The target is a DUF4325 domain-containing protein from Acinetobacter.

Target sequence: MIKVFSLPYGDLASRTLAVPFRQMLETAFIEDKSSIIELDLKAVQSISESYADELFGILVKEFGVETVLDRMKIINADDYVLESIASVIDRRATNFC

Starting nanobody, numbered sequentially along the chain: QGQLVESGGGLVQPGGSLRLSCADAGSTGRILSTAWYRQAPGKERELVARIRRDGGKAYADFVKGRFTISRDNAKSTLYLQMNSLKPEDTAMYYCARLSSDDGSLDAYWGQGTRVTVSA

In silico complex, binder last:
């Protein structure tokens, strides 16, 4: 099953505003462990490191890099937004407890 | 789309060295980072080292200077030089590529090469 989500329009900079979207994605990861989560970034103009870390970095810490990369499919993102997300994923992948 | 193919794993004594290779042919996307991960039995896959597109390298804390990641762009090959190997390094080692293509973030994994470090 594919579950589809979209991030809001504009310049995503507030860590606090990322929290509800992270919680929504967490629920999707838990509800059906076989589902693919498609995340549409068409409306995103820019993303700060802090927003990306709260949204994607915490997911990597919680579910593991393999699960996040295999199940979460990011689409329609600008290259520089993808670079920011990749950087956060790589950073969290190195901070294992 | 080409596959990532690891080689160079094997059985080695503690304190020994191995060099892992990963052939990465046929990618059509923009490579954002390439990395080595490892997975011991019963554990989650964990990052060992990665190289970003800009050449920036990072290592997991457990590496402690023992491993070196490098890339030969002419051969499209990623390397992991592993020195001072310990039994705790016993795992399947995977190469991975994180790429962007037409707005999508794609992850690709190799099939893995086994490293066994035993007294």
């Amino acid at each position: 099953m594919i579950k589809v989500f979209s991030l809001p329009y504009g310049d995503l900079a507030s860590r606090t505003l990322a929290v509800p979207f992270r919680q929504m994605l967490e629920t999707a990861f838990i509800e059906d462990k076989s589902s693919i989560i498609e995340l549409d970034l068409k409306a995103v103009q820019s993303i700060s490191e802090s927003y990306a870390d709260e949204l994607f970095g915490i997911l990597v810490k919680e579910f593991g890099v393999e699960t996040v990369l295999d199940r979460m499919k990011i689409i329609n993102a600008d290259d520089y937004v993808l670079e920011s997300i990749a950087s956060v994923i790589d950073r969290r992948a190195t901070n294992f407890c | 789309q080409g596959q990532l193919v690891e080689s160079g794993g094997g059985l080695v004594q503690p304190g020994g060295s191995l060099r892992l290779s990963c052939a990465d042919a046929g990618s059509t996307g923009r490579i954002l980072s390439t990395a080595w991960y490892r997975q011991a039995p019963g554990k989650e896959r964990e990052l060992v080292a990665r190289i970003r597109r800009d050449g920036g390298k990072a290592y997991a804390d457990f590496v402690k200077g023992r491993f070196t990641i490098s890339r030969d762009n002419a051969k499209s090959t990623l390397y992991l030089q592993m020195n001072s190997l310990k039994p705790e390094d016993t795992a399947m080692y995977y190469c991975a590529r994180l790429s962007s293509d037409d707005g999508s973030l794609d992850a690709y994994w190799g099939q893995g090469t086994r490293v066994t470090v035993s007294a």

Every structure and outcome here is a computed prediction, not a laboratory measurement.

Q: In the binder's CDR3, L98 rests against target L69 and A86, and S100 against target L82. What does L98F+S100K do?

A: It is predicted to bind far more weakly, so the starting design remains the reference. No reliable binding pose emerges. The larger side chains may crowd the interface, but neither mutation can be blamed alone.

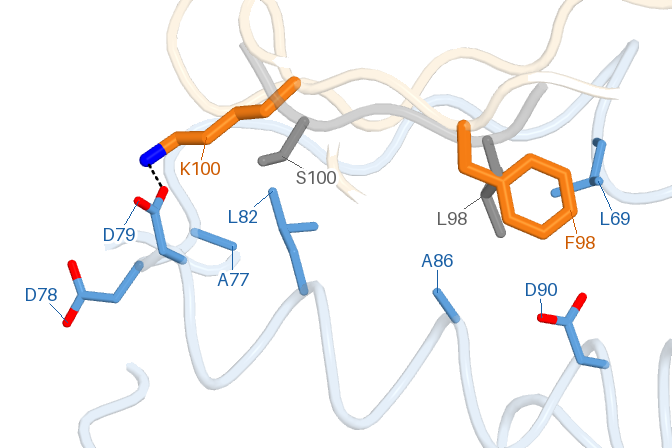
L98F+S100K near target L69, L82 and A86, with old side chains gray, new ones orange and target residues blue. The close-ups each come from a single predicted structure, whose polar contacts are dashed; the text follows the consensus of the predictions, so the two can differ.

Q: L32 in CDR1 touches target L82 and A86, sharing A86 with binder L98. How does L32I+L98W fare?

A: The predicted loss is large, and the binder's placement becomes uncertain. An aromatic ring at 98 may be too bulky, though again a second mutation clouds the cause.

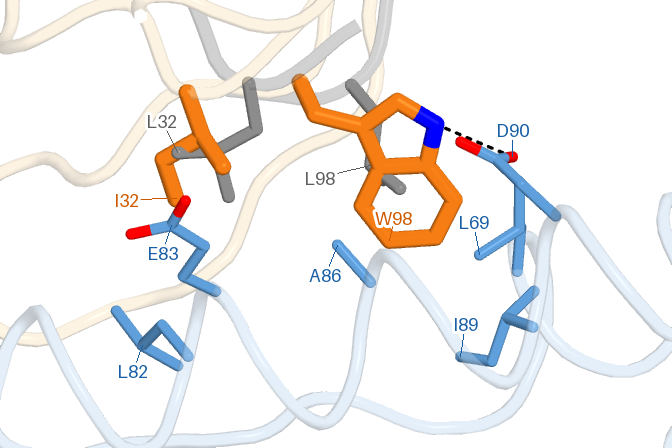
L32I+L98W with target L69, L82, A86 and I89.

Q: G103 in CDR3 makes backbone-to-backbone hydrogen bonds with target loop residues N76 and A77. What follows from G103W?

A: The modelled interaction gets much weaker, leaving no dependable contacts to inspect. Such a close backbone approach may leave little room for tryptophan.

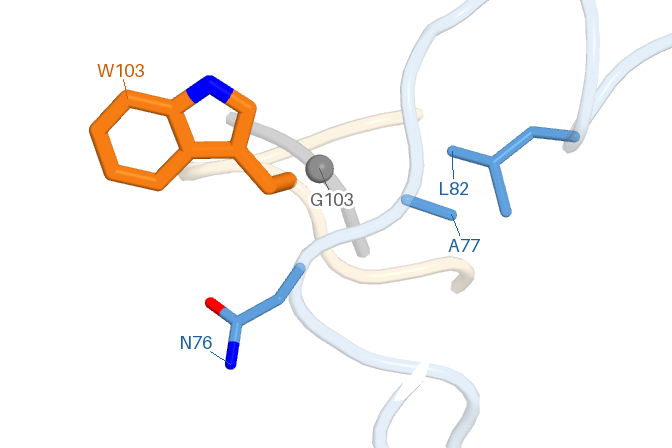
G103W beside target N76, A77 and L82.

Q: Binder L98 lies against target helix residues L69 and A86. What is the effect of L98M?

A: This variant is predicted to bind more tightly and becomes the reference. M98 keeps both contacts and reaches target I89, while framework Y37 gains a contact with target A93. Flexible, unbranched methionine probably fits this hydrophobic patch better.

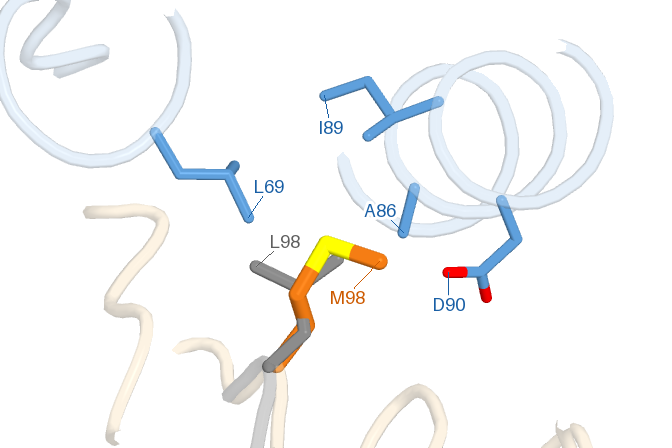
L98M among target L69, A86, I89 and D90.

Q: L105 in CDR3 meets target strand residue I74 through both backbone hydrogen bonding and packing. What happens with L105Y?

A: It is computed to be strongly unfavorable, and the binder finds no clear position. Tyrosine may be too large and polar for this hydrophobic site.

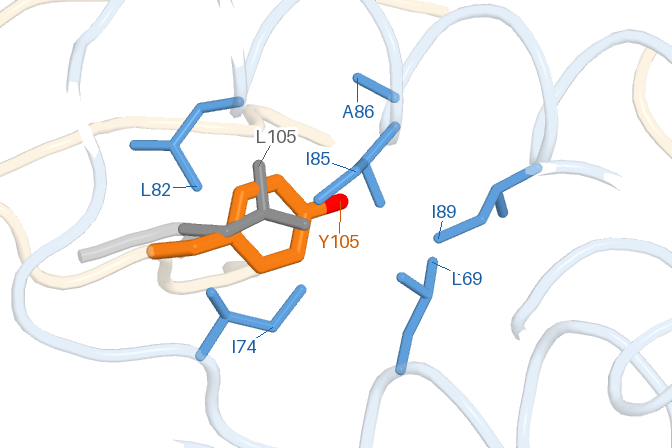
L105Y with target I74, L82, I85 and I89.

Q: Binder G103 pairs with the backbone of target N76 and A77. How does G103D compare with the reference?

A: It is predicted to bind more weakly. D103 keeps the backbone bonds and leans on target N76, while binder R53 gains a salt bridge to target E83 and binder S104 settles against target I75. However, D103 lies near target D79, and repulsion between the acids may outweigh these additions.

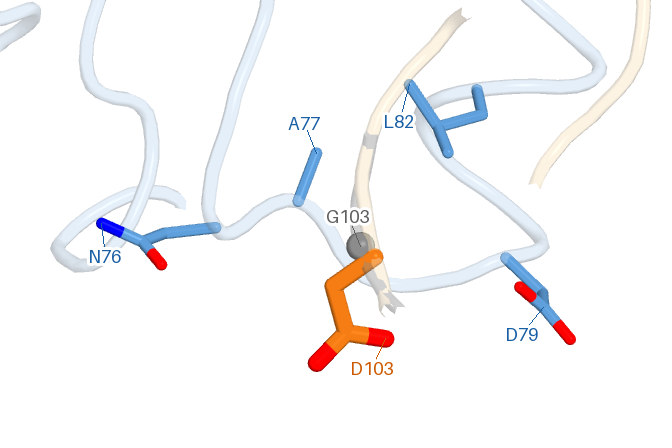
G103D near target N76, A77 and D79.

Q: L105V shortens the binder side chain that lies against target I74. What is the result?

A: A large predicted loss follows, with no trustworthy pose. Valine is still hydrophobic, but may lack the reach or shape to fill leucine's place.

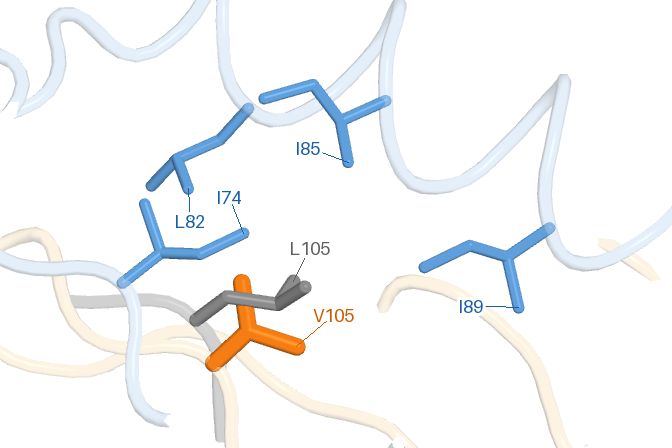
L105V beside target I74, L82, I85 and I89.

Q: R52 in CDR2 has no consistent target contact in the reference. Does R52Y matter?

A: Yes, it is predicted to destabilize the complex greatly. Y52 only grazes target S87, and the contacts do not explain so large an effect.

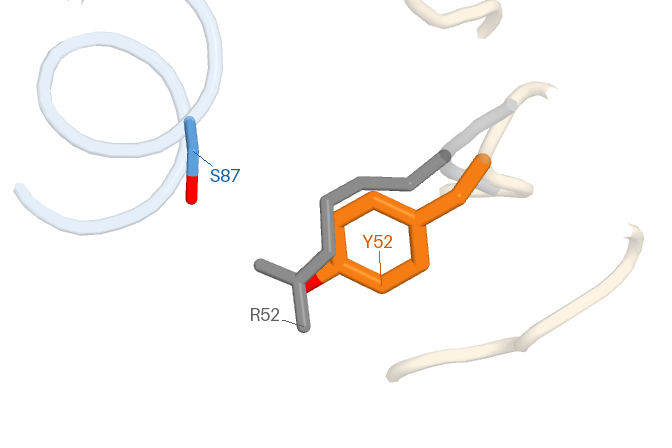
R52Y next to target S87.

Q: Binder M98 contacts target L69, A86 and I89, and binder L105 contacts target I74. What does M98N+L105W do?

A: Predicted binding is far weaker, and the arrangement of the complex is uncertain. Polar asparagine may suit its hydrophobic patch poorly, and tryptophan may overfill its site, but their effects cannot be separated.

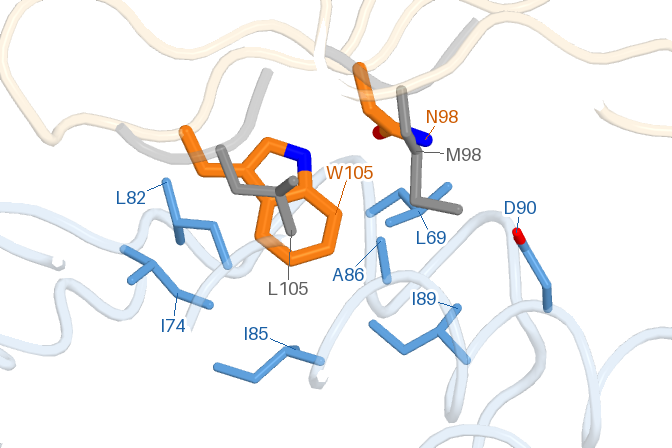
M98N+L105W with target L69, I74, A86 and I89.

Q: L105I replaces the binder leucine facing target I74 with its isomer. How does it fare?

A: The modelled interaction gets much weaker, and the binder cannot be placed reliably. Since size and hydrophobicity barely change, shape probably matters: isoleucine, like valine, branches right next to the backbone.

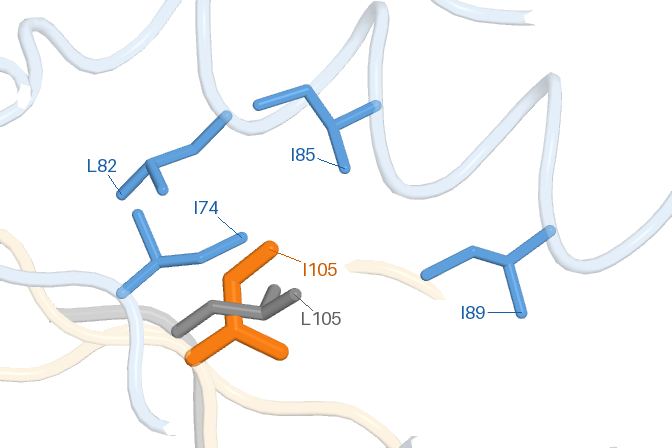
L105I among target I74, L82, I85 and I89.

Q: R30 in CDR1 lies against target D79 and forms salt bridges with D79 and E83. What comes of R30G?

A: It brings a predicted gain, so the reference now carries R30G+L98M. G30 makes no lasting contact, but R53 in CDR2 now bridges to both acids. The two arginines may have been competing for one acidic patch.

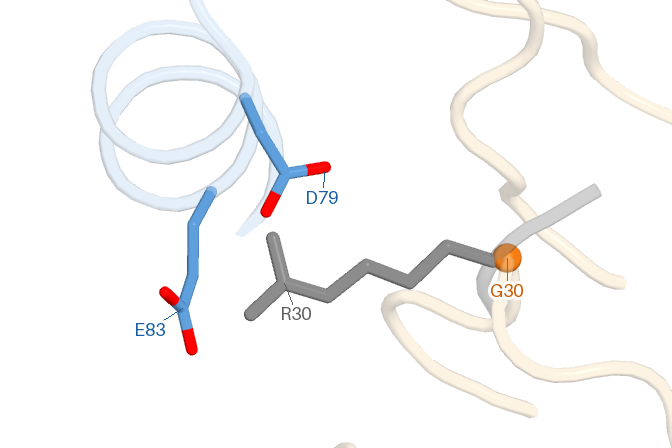
R30G with target D79 and E83.

Q: In this reference, binder R52 hydrogen-bonds to target S87. What is the effect of R52W?

A: It is computed to be highly unfavorable. W52 sits against target A86 and S87, but binder L32 loses target A86, binder M98 loses target I89, and binder R53 loses its salt bridge to target D79. The ring seems to make its contacts by disturbing others.

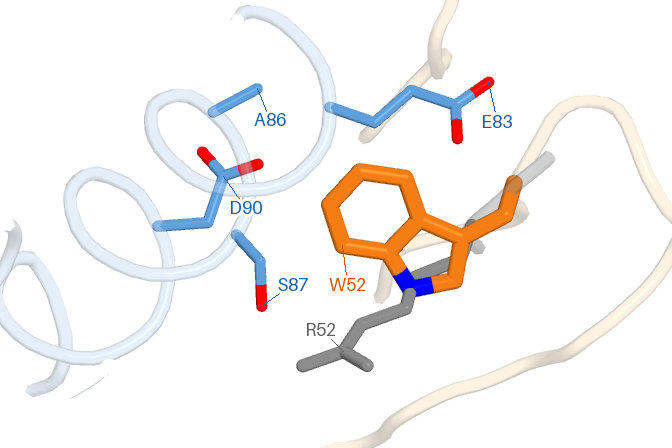
R52W near target E83, A86, S87 and D90.

Q: G103L adds a hydrophobic side chain where the binder backbone bonds to target N76 and A77. What happens?

A: The predicted loss is large. L103 retains the bonds and presses against both residues, and framework W109 gains packing with target E66, while binder R52 loses its bond to target S87. These contacts hardly explain the loss; the loop may need glycine's conformational freedom.

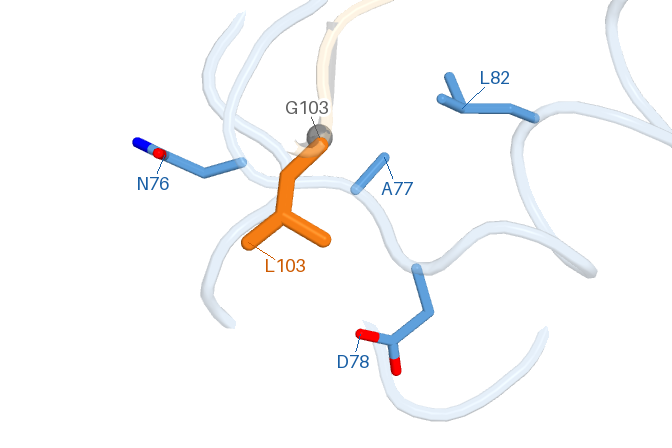
G103L beside target N76, A77, D78 and L82.

Q: S104 in CDR3 only brushes target I74, I75 and L82. How does S104L compare?

A: It is predicted to bind more weakly, although L104 makes a firmer contact with target I75. The contacts offer no clear reason.

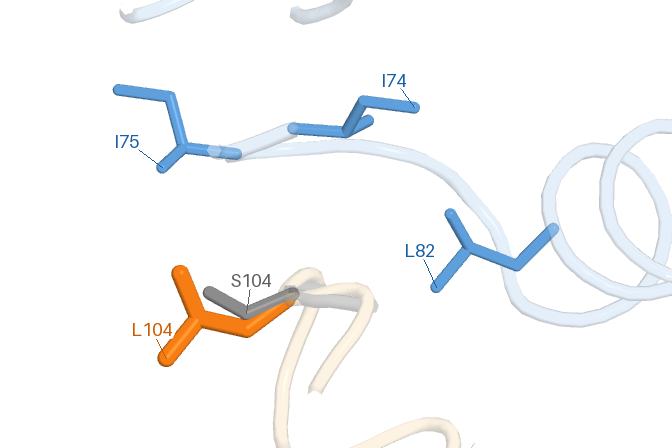
S104L with target I74, I75 and L82.

Q: Binder G103 still bonds to target N76 and A77. What does G103D do now that R30G is present?

A: This time the predicted loss is large, and no convincing pose remains. Repulsion from target D79 and reduced flexibility are again plausible, and their cost appears to depend on the rest of the binder.

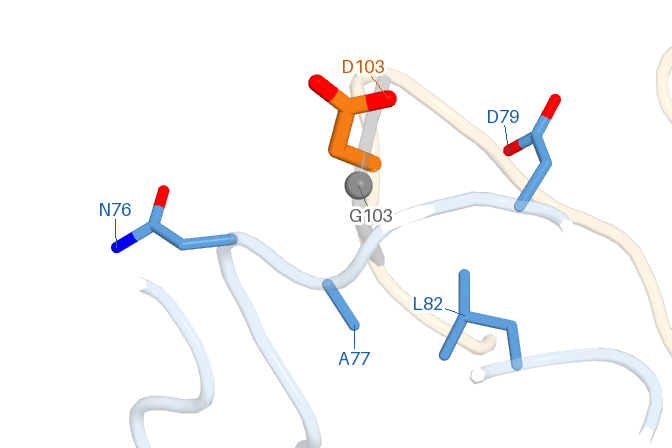
G103D with target N76, A77, D79 and L82.

Q: R50 in CDR2 rests on target D90, while D106 in CDR3 has no regular partner on the target. What about R50L+D106E?

A: The pair is predicted to stabilize the complex, and both mutations join the reference. L50 also rests on target D90, E106 makes no persistent contact, and binder R52 loses its bond to target S87. The contacts do not explain the gain, and neither mutation can take the credit alone.

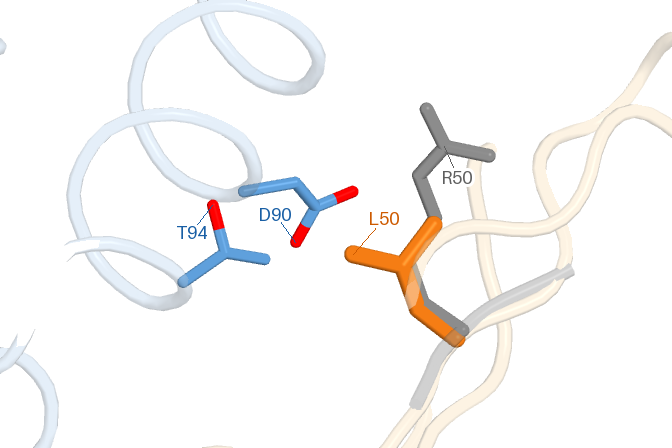
R50L near target D90 and T94.

Q: S33 in CDR1 hydrogen-bonds to target D90, and A107 in CDR3 touches target L69. What follows from S33M+A107K?

A: The variant is predicted to bind much more weakly, with its pose left in doubt. Losing the serine hydroxyl, pushing a long charged side chain against a leucine, or both could be responsible.

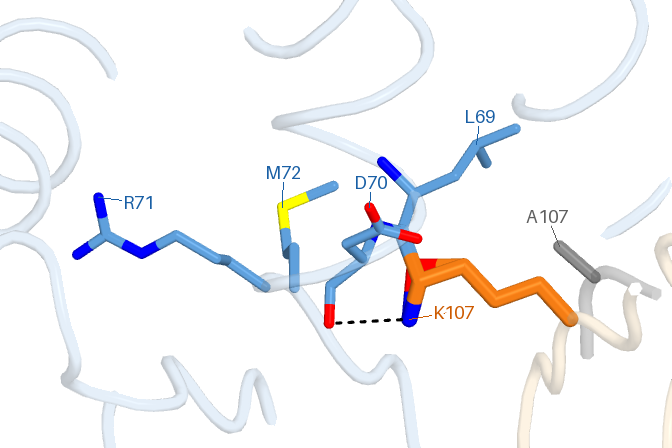
A107K beside target L69, D70, R71 and M72.

Q: D102 in CDR3 makes no sustained target contact. What does reversing its charge with D102R do?

A: Predicted binding is essentially unchanged, and the reference stays. R102 does not engage the target either, which probably explains why both charges are tolerated.

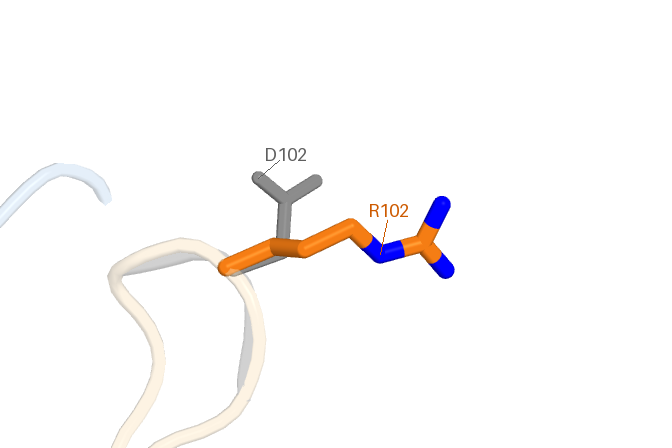
D102R, with no target residue close enough to be drawn.

The best design overall is R30G+R50L+L98M+D106E, which has a confidently modelled interface and is predicted to bind far more tightly than the start.

Final sequence: QGQLVESGGGLVQPGGSLRLSCADAGSTGGILSTAWYRQAPGKERELVALIRRDGGKAYADFVKGRFTISRDNAKSTLYLQMNSLKPEDTAMYYCARMSSDDGSLEAYWGQGTRVTVSA

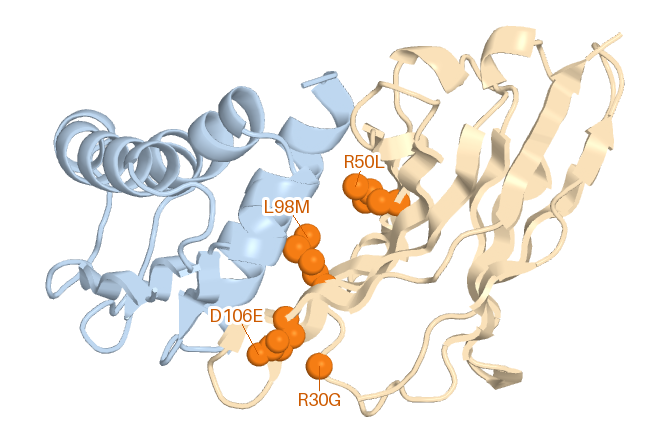
The final complex, with the target pale blue, the binder pale orange and side chains that differ from the start as orange spheres.

The predictions favor a binder whose CDR3 fits the target closely: methionine at 98 against target L69, A86 and I89, glycine at 103 pairing with the backbone of target N76 and A77, and leucine at 105 against target I74. Binder L32 and A107 add hydrophobic packing on the target's helices, as do framework Y37 and L47.

The target's acids are met by arginines and serines. Binder R53 bridges to target D79 and E83, and binder R45 to target E66, while binder S33 and S100 hydrogen-bond to target D90 and D79, respectively. Yet not every arginine near an acid is needed: glycine is favored at binder position 30, and leucine at 50 when paired with glutamate at 106.

In the binder, the predictions argue against adding a side chain at 103, replacing L105 even with a close relative, and placing aromatics at 52 or leucine at 104. Aromatics or asparagine at 98, methionine at 33 and lysine at 100 or 107 are also suspect, though these appear only alongside other mutations.